# Mutating a minibinder against histidinol-phosphatase

Target, histidinol-phosphatase from Eubacteriales (possibly one domain of it): MILADTHTHTAFSTDSTSSPRSQIRQAIRLGLQDFYITDHYDMDFPGEEPSFVFDIPEYFRTLEALKEEYRGQICLHIGIELGLQPHLGKRPEELTASWPFEFVIGSTHVVDQMDPYFPVYWDGKTEQQGLHRYFEDMLENIRSFDCFDSCGHLDYIVRYLPSGRKVNLFAEFGDIIDEILRTLIDRDIALECNTAGFKYGLGHPNPHEDVLIRYRELGGELLTIGSDGHAPEHLAYDFSLLPELLKKLGYRYYTIYKDRRPVFLNLNE

Starting binder, 76 residues: MAVIRVSKPDDDWLVLQLGASNIMKEAPTEEDMEILKEVLEEHRDRYRRILERLREDDKEWLKRKGIDVDEILRRR

The two are predicted to dock like this:
Amino acid sequence: MILADTHTHTAFSTDSTSSPRSQIRQAIRLGLQDFYITDHYDMDFPGEEPSFVFDIPEYFRTLEALKEEYRGQICLHIGIELGLQPHLGKRPEELTASWPFEFVIGSTHVVDQMDPYFPVYWDGKTEQQGLHRYFEDMLENIRSFDCFDSCGHLDYIVRYLPSGRKVNLFAEFGDIIDEILRTLIDRDIALECNTAGFKYGLGHPNPHEDVLIRYRELGGELLTIGSDGHAPEHLAYDFSLLPELLKKLGYRYYTIYKDRRPVFLNLNE
Amino acid sequence: MAVIRVSKPDDDWLVLQLGASNIMKEAPTEEDMEILKEVLEEHRDRYRRILERLREDDKEWLKRKGIDVDEILRRR
Repeated sequence: MILADTHTHTAFSTDSTSSPRSQIRQAIRLGLQDFYITDHYDMDFPGEEPSFVFDIPEYFRTLEALKEEYRGQICLHIGIELGLQPHLGKRPEELTASWPFEFVIGSTHVVDQMDPYFPVYWDGKTEQQGLHRYFEDMLENIRSFDCFDSCGHLDYIVRYLPSGRKVNLFAEFGDIIDEILRTLIDRDIALECNTAGFKYGLGHPNPHEDVLIRYRELGGELLTIGSDGHAPEHLAYDFSLLPELLKKLGYRYYTIYKDRRPVFLNLNE
Repeated sequence: MAVIRVSKPDDDWLVLQLGASNIMKEAPTEEDMEILKEVLEEHRDRYRRILERLREDDKEWLKRKGIDVDEILRRR
């Protein structure tokens, strides 16, 4: 049984209206033992006004108070989802060095300084080219930044394909995906199994099971599990499916983080 | 990560996440869609940039829910 959700959002994220308290109360109702709030922090997110950032002192002030209030009922962990871009320089590392986050997710949401939701990202390139650019930026992020613990939803880009076609990740991008996975392993960065893929109707987690299999084949051991929940009804989405699925894929453990250090938990519990 | 985020009259927020299958699983209530329509019509200049860039399938979905984005963008 999976008793931790390592990827969730609150109203500190631009795309959520759910208070931290409402998310914590739902996590308790679900019987989670370890609950991670990891709101978006996407430096230089494209747009005319700042979005997907929050006031860090207020974040800690609010969440530290809630952590104390709910002590003995659930263990609240204060984390962050960093939106990484290759041009950011030392800013992400300076942020995580300045504040005591317990867990840091590193995600690639923006490619060539554009949001792939918008048609302008795909203009002037084929879908193959646009997908490849995403993986290239992701690889550069993983190589450039030494400030995050888990690689978020590795195949995120497939949600925004203009055609909506199914992508065979290894047939089309196997070489670069292998390089990404080997780099994660070499740098002790976890791979995230994100259940939002089920919520969005993909029929699989993010990343696809083929990537989860390959990570294991290459010797990957650090696997975090997150719902990407933005509302109480999203928390632990389809977690009941994961123990059987992940064991079939060769996993015996999943990973949570305490003060930036991995702790292995048994899937057979 | 494209969203439309609006203030509701009672100091609450309404968020519509775009481009993800999320719309089909988390469709706002009929009341929320009326609020969204009113805010977008009243404050069209604030939302113009995102409205102009919406994918056609999102525009079609919104129109089925009573929000004609192209009409909102036309102004006198």

The site consisted largely of target loops, with aromatic residues (H40, F45, F52, Y117, F118) beside polar ones (D15, T17, E48). The binder's N-terminus and strands lay along these loops, its residues 49 to 58 met target E48 and Y117 to P119, and its residues 20 to 26 reached target K199, Y200 and H234. Nothing was measured: every structure and outcome here is a computed prediction.

## 1. M1D + G19I

Binder M1 packed against target H40, F45, F52 and H109, while its backbone hydrogen-bonded to D115 and Y156. Binder G19 only grazed target Y117, R159 and Y160. The design was predicted to bind more weakly than the starting binder, which remained the running best.

No reliable pose emerged. A charged aspartate probably suits an aromatic pocket poorly, but isoleucine could also have crowded the loop at 19.

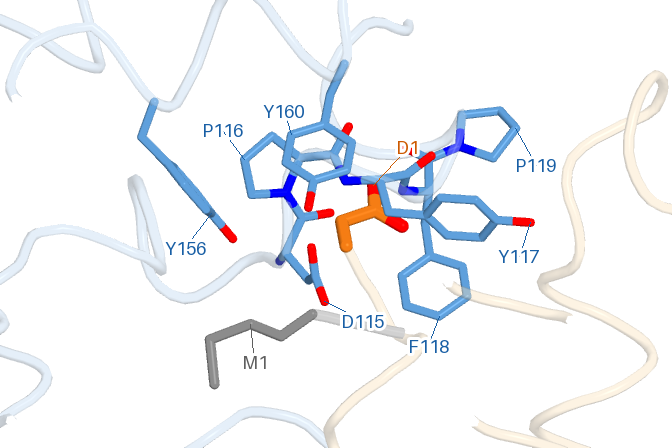
M1D overlaid on the earlier pose, with the old side chain in gray, the new one in orange and target residues, including D115, Y117 and Y156, in blue. Each close-up shows one of several predicted models, with close polar atoms joined by dashes; a bond that most other predictions lack is treated as absent in the text.

## 2. V15N

In the binder's second strand, V15 rested on target D15 and T17. Asparagine here was expected to hurt binding and was dropped.

The model could not place this binder with confidence. Although the target residues are polar, valine's branched, strand-favoring side chain may fit against them better than an amide does.

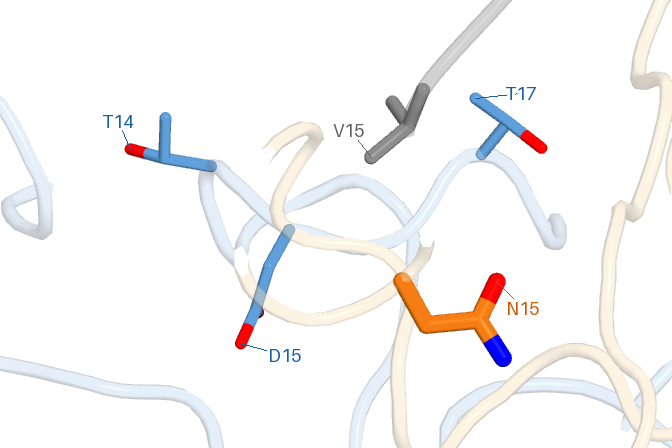
V15N overlaid on the earlier pose, beside target T14, D15 and T17.

## 3. A2P + K25R + R55Y

Binder A2 packed on target Y117 and F118. Binder K25 lay against target K199 and hydrogen-bonded to the F198 backbone. Binder R55 packed on target Y117 and P119, with a hydrogen bond from its own backbone to Y117. Together the mutations were computed to be unfavorable, and none was kept.

The pose was uncertain. Proline restricts the backbone and tyrosine replaces a flexible cation with a ring, but the cost could not be assigned to any one change.

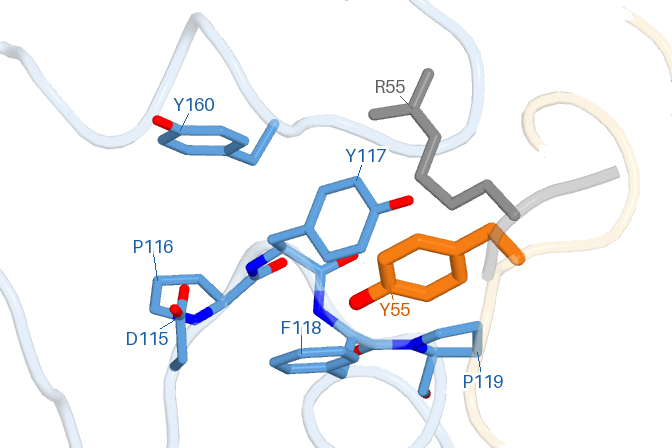
R55Y overlaid on the earlier pose, near target Y117, F118 and P119.

## 4. S21G

Binder S21, in a loop, hydrogen-bonded to the backbone of target Y200. With glycine, the design was predicted to bind more tightly and became the running best.

G21 made no persistent contact with the target, so contacts did not explain the gain. Glycine may have allowed a loop conformation worth more than the lost hydrogen bond.

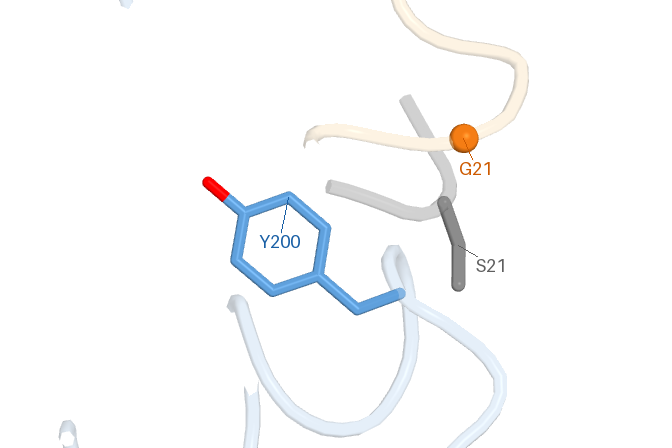
S21G beside target Y200.

## 5. V3I + Q17P

Both positions lay in binder strands facing target D15. V3 packed against it, and Q17 both packed on it and hydrogen-bonded to its side chain and backbone. The pair was expected to reduce affinity sharply and was discarded.

No trustworthy pose was obtained. Proline is the likelier culprit, since it lacks both glutamine's amide and the backbone NH used in strand pairing, but V3I was not tested separately.

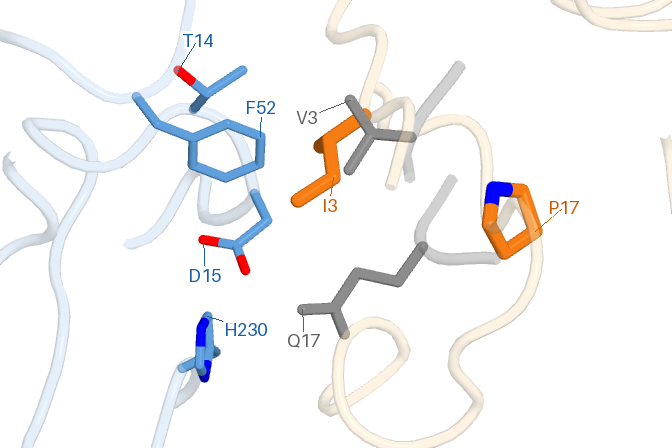
V3I + Q17P overlaid on the earlier pose, with target T14, D15, F52 and H230.

## 6. R55L

In the running best, binder R55 retained its contacts with target Y117 and P119 and also hydrogen-bonded to the Y160 backbone. Leucine was computed to be strongly unfavorable, so arginine stayed.

The complex had no dependable pose. Leucine offers a nonpolar surface, but it has neither arginine's reach nor its hydrogen-bond donors, which this position appeared to need.

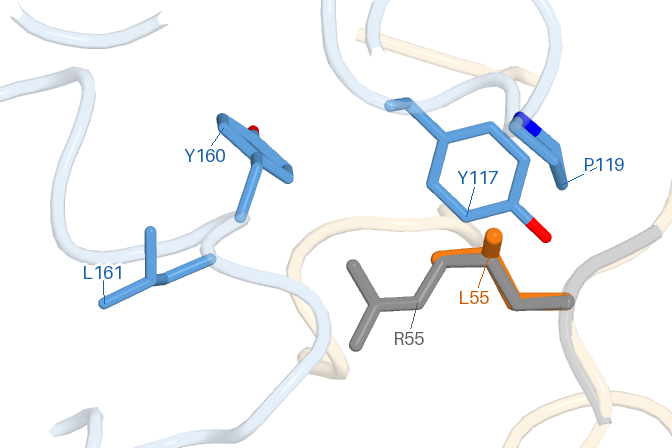
R55L overlaid on the earlier pose, among target Y117, P119, Y160 and L161.

## 7. L54M + E56D

Binder L54, in the loop before the fourth helix, only brushed target Y117, and E56 in that helix had no lasting target contact. The mutations were expected to enhance affinity, and both entered the running best.

M54 packed on target Y117, while D56 remained out of contact. Flexible methionine may settle against the ring more easily than branched leucine, although aspartate could have contributed by stabilizing the start of the helix.

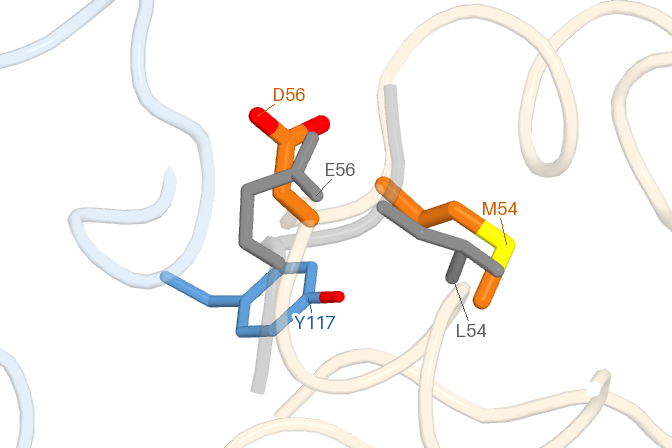
L54M + E56D, with target Y117.

## 8. D11G + W13I + A20P

Binder D11 made no regular contact with the target. Binder W13 by now only skimmed target T17, and binder A20 scarcely reached target Y200. This combination was predicted to bind more tightly and was carried forward as the running best.

I13 packed on target T17, P20 packed on target R159 and Y160, and G11 stayed clear of the interface. Isoleucine favors strands, and proline can stiffen a loop while presenting its ring to a tyrosine. Either or both may have helped, and a role for G11 was not excluded.

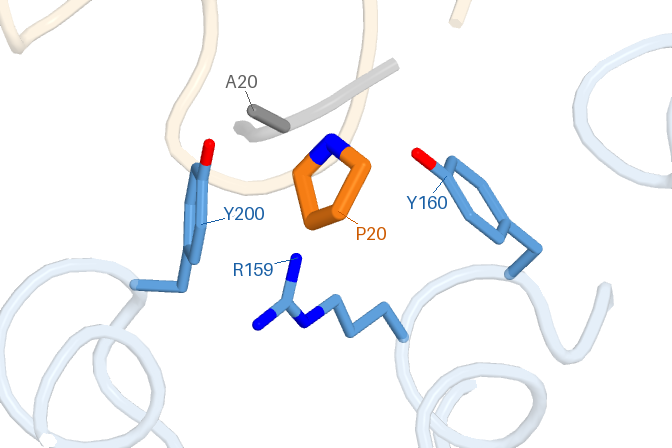
A20P near target R159, Y160 and Y200.

## 9. I13W + Q17Y + P20G

Binder I13 lay on target T17, binder Q17 hydrogen-bonded to target D15, and binder P20 sat against target R159 and Y160. Much weaker binding was predicted for this design, leaving the running best unchanged.

The replacements made only glancing contacts: W13 with target T17, Y17 with target D15 and G20 with target Y200. The lost packing and lost hydrogen bond were plausible causes, though their shares could not be separated.

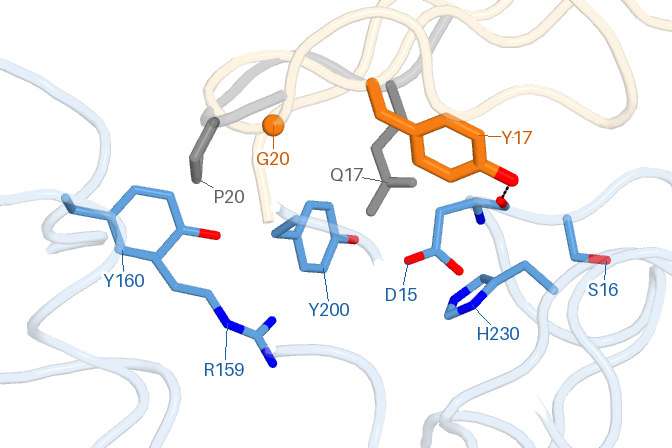
Q17Y + P20G, with target D15, R159, Y160 and Y200.

## 10. L16V

Binder L16, in the second strand, had no sustained contact with the target. Valine left predicted binding essentially unchanged and was not adopted.

V16 did not engage the target either. Swapping one aliphatic side chain for another away from the interface probably disturbed little.

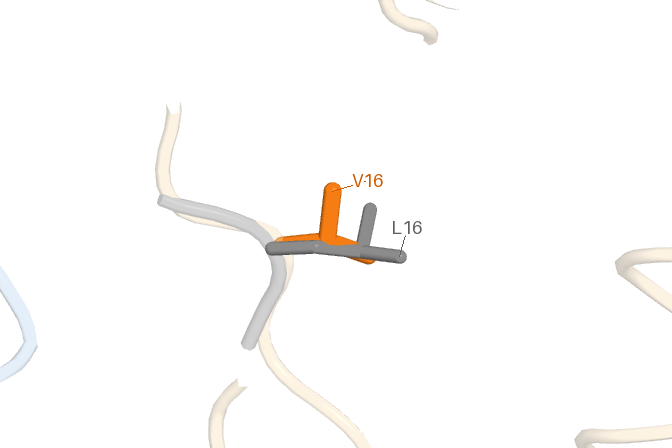
L16V, with no target residue near enough to be drawn.

## 11. L18N

In the loop after the second strand, binder L18 packed on target Y117. Asparagine was expected to hurt binding severely, and leucine was retained.

The binder's placement became uncertain. Asparagine is close to leucine in size and shape, which suggests that nonpolar character was what mattered against the tyrosine.

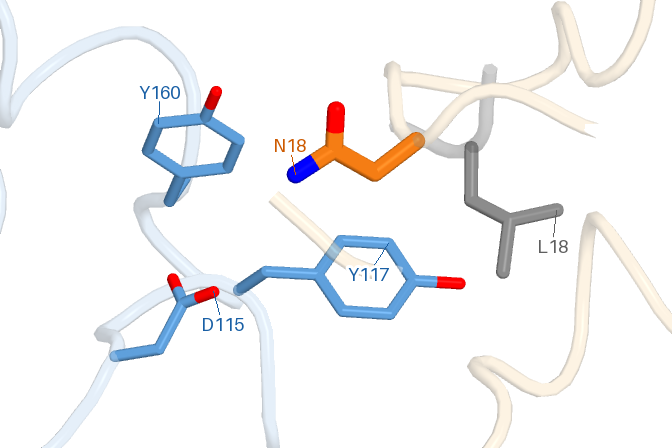
L18N overlaid on the earlier pose, near target D115, Y117 and Y160.

## 12. P28L

Binder P28 sat in a loop after the first helix, without steady contact with the target. Leucine was computed to be favorable, giving a new running best.

L28 also stayed off the target, but contacts appeared nearby: binder I23 packed on target K199 and Y237, and binder M24 on target H234. Removing proline's backbone constraint may have let the first helix shift into a better fit.

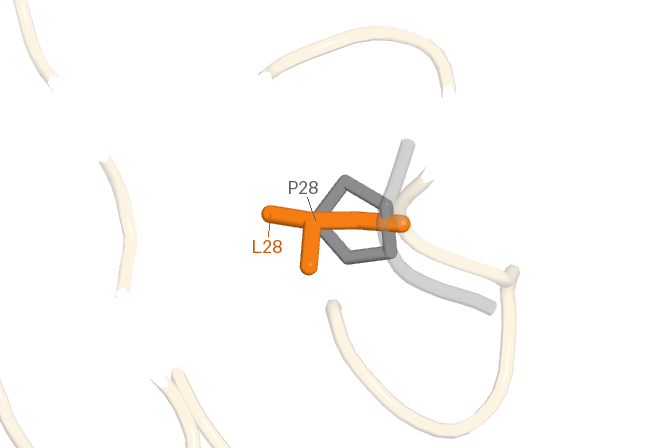
P28L, with no target residue within drawing range.

## 13. R49H + R55F

Binder R49, in the third helix, packed on target E48 and formed a salt bridge with it. Binder R55 still contacted target Y117, P119 and the Y160 backbone. The design was predicted to bind far more weakly and was set aside.

H49, shorter and mostly neutral, lost the salt bridge and barely reached target E48. F55 kept the backbone hydrogen bond to target Y117 and packed more widely, on Y117, F118, P119 and P162, but lost the bond to Y160. The added packing apparently could not offset the polar losses, though neither mutation was isolated.

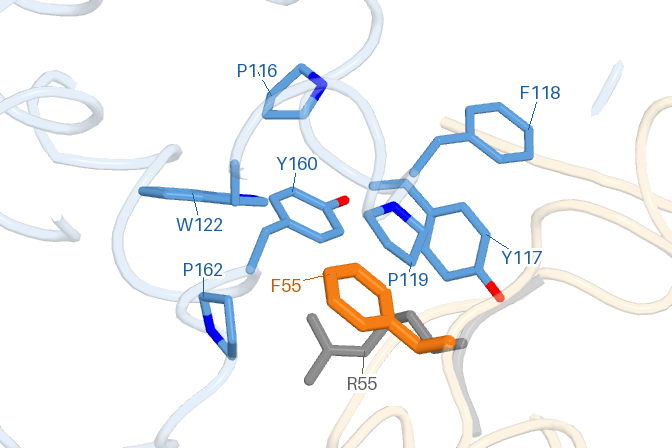
R55F among target Y117, F118, P119, Y160 and P162.

## 14. L18N

This mutation was now made in the running best carrying P28L, where binder L18 still lay against target Y117. A large reduction in affinity was again expected, and it was not kept.

This time a pose was obtained, with N18 packing on target Y200 instead. Binder V15 lost its packing on target D15, and binder I23 lost target K199 and Y237. Leucine therefore seemed to help position the segments on both sides of it.

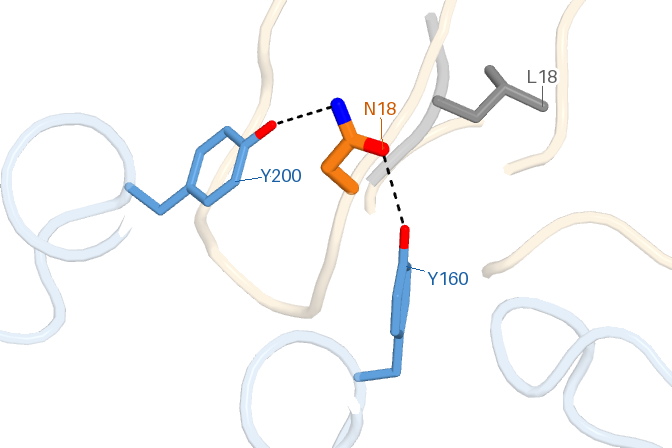
L18N near target Y160 and Y200, with the old binder overlaid on the new pose.

## 15. L18H + R53K + D58E

Binder L18 packed on target Y117, binder R53 packed on target F118, and binder D58 both packed on and hydrogen-bonded to target Y117. The set was computed to be highly unfavorable, and the running best stood.

No convincing pose was found. A polar histidine at 18 may have cost what asparagine did, but lysine also removes a flat guanidinium group and glutamate moves the carboxylate outward, so the cause remained unresolved.

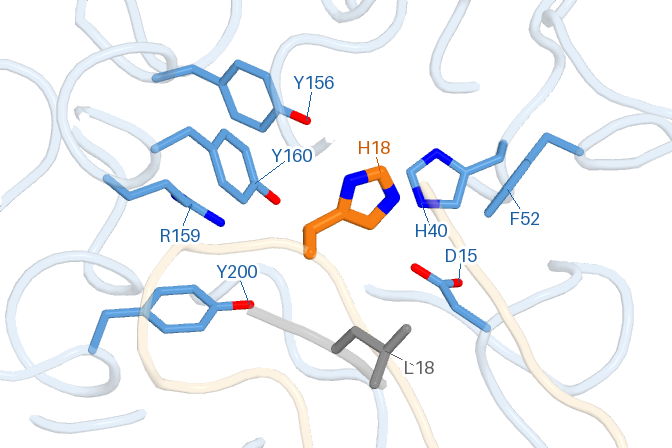
L18H overlaid on the earlier pose, near target D15, Y156, R159, Y160 and Y200.

## The final design

Design 12 was the best overall, combining D11G + W13I + A20P + S21G + P28L + L54M + E56D. It was predicted to bind far more tightly than the starting binder, with a confidently modelled interface.

Final sequence: MAVIRVSKPDGDILVLQLGPGNIMKEALTEEDMEILKEVLEEHRDRYRRILERMRDDDKEWLKRKGIDVDEILRRR

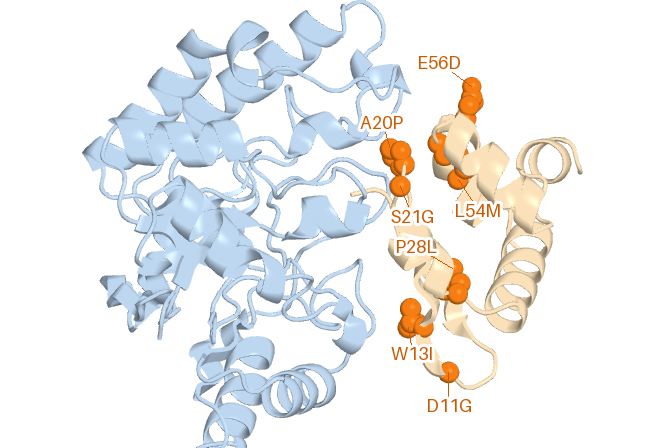
The final complex, with the target in pale blue, the binder in pale orange and the side chains that differ from the start as orange spheres.

## What this target wants from a binder

The predictions favored a cluster of binder residues around target Y117 and F118: A2, L18, R53, M54, R55 and D58. Single mutations supported a nonpolar side chain at 18 and arginine over leucine at 55, probably for its reach to the target Y160 backbone. Another supported valine over asparagine at binder position 15, against target D15 and T17.

Other preferences rested on modelled contacts and combined mutations. These pointed to binder M1 in the aromatic pocket of target H40, F45, F52 and H109, compact branched residues at binder positions 3 and 13, and binder Q17 hydrogen-bonding to target D15. They also favored binder P20 against target Y160 and binder R49 paired with target E48.

Binder G21 and L28 improved predicted binding without steady contacts of their own, perhaps by positioning the first helix, where I23 and M24 packed on the target's K199, H234 and Y237 patch. The predictions argued against polar replacements at binder positions 15 and 18 and against giving up R55. With less certainty, they also disfavored aspartate at 1, proline or tyrosine at 17, and loss of the salt bridge at 49.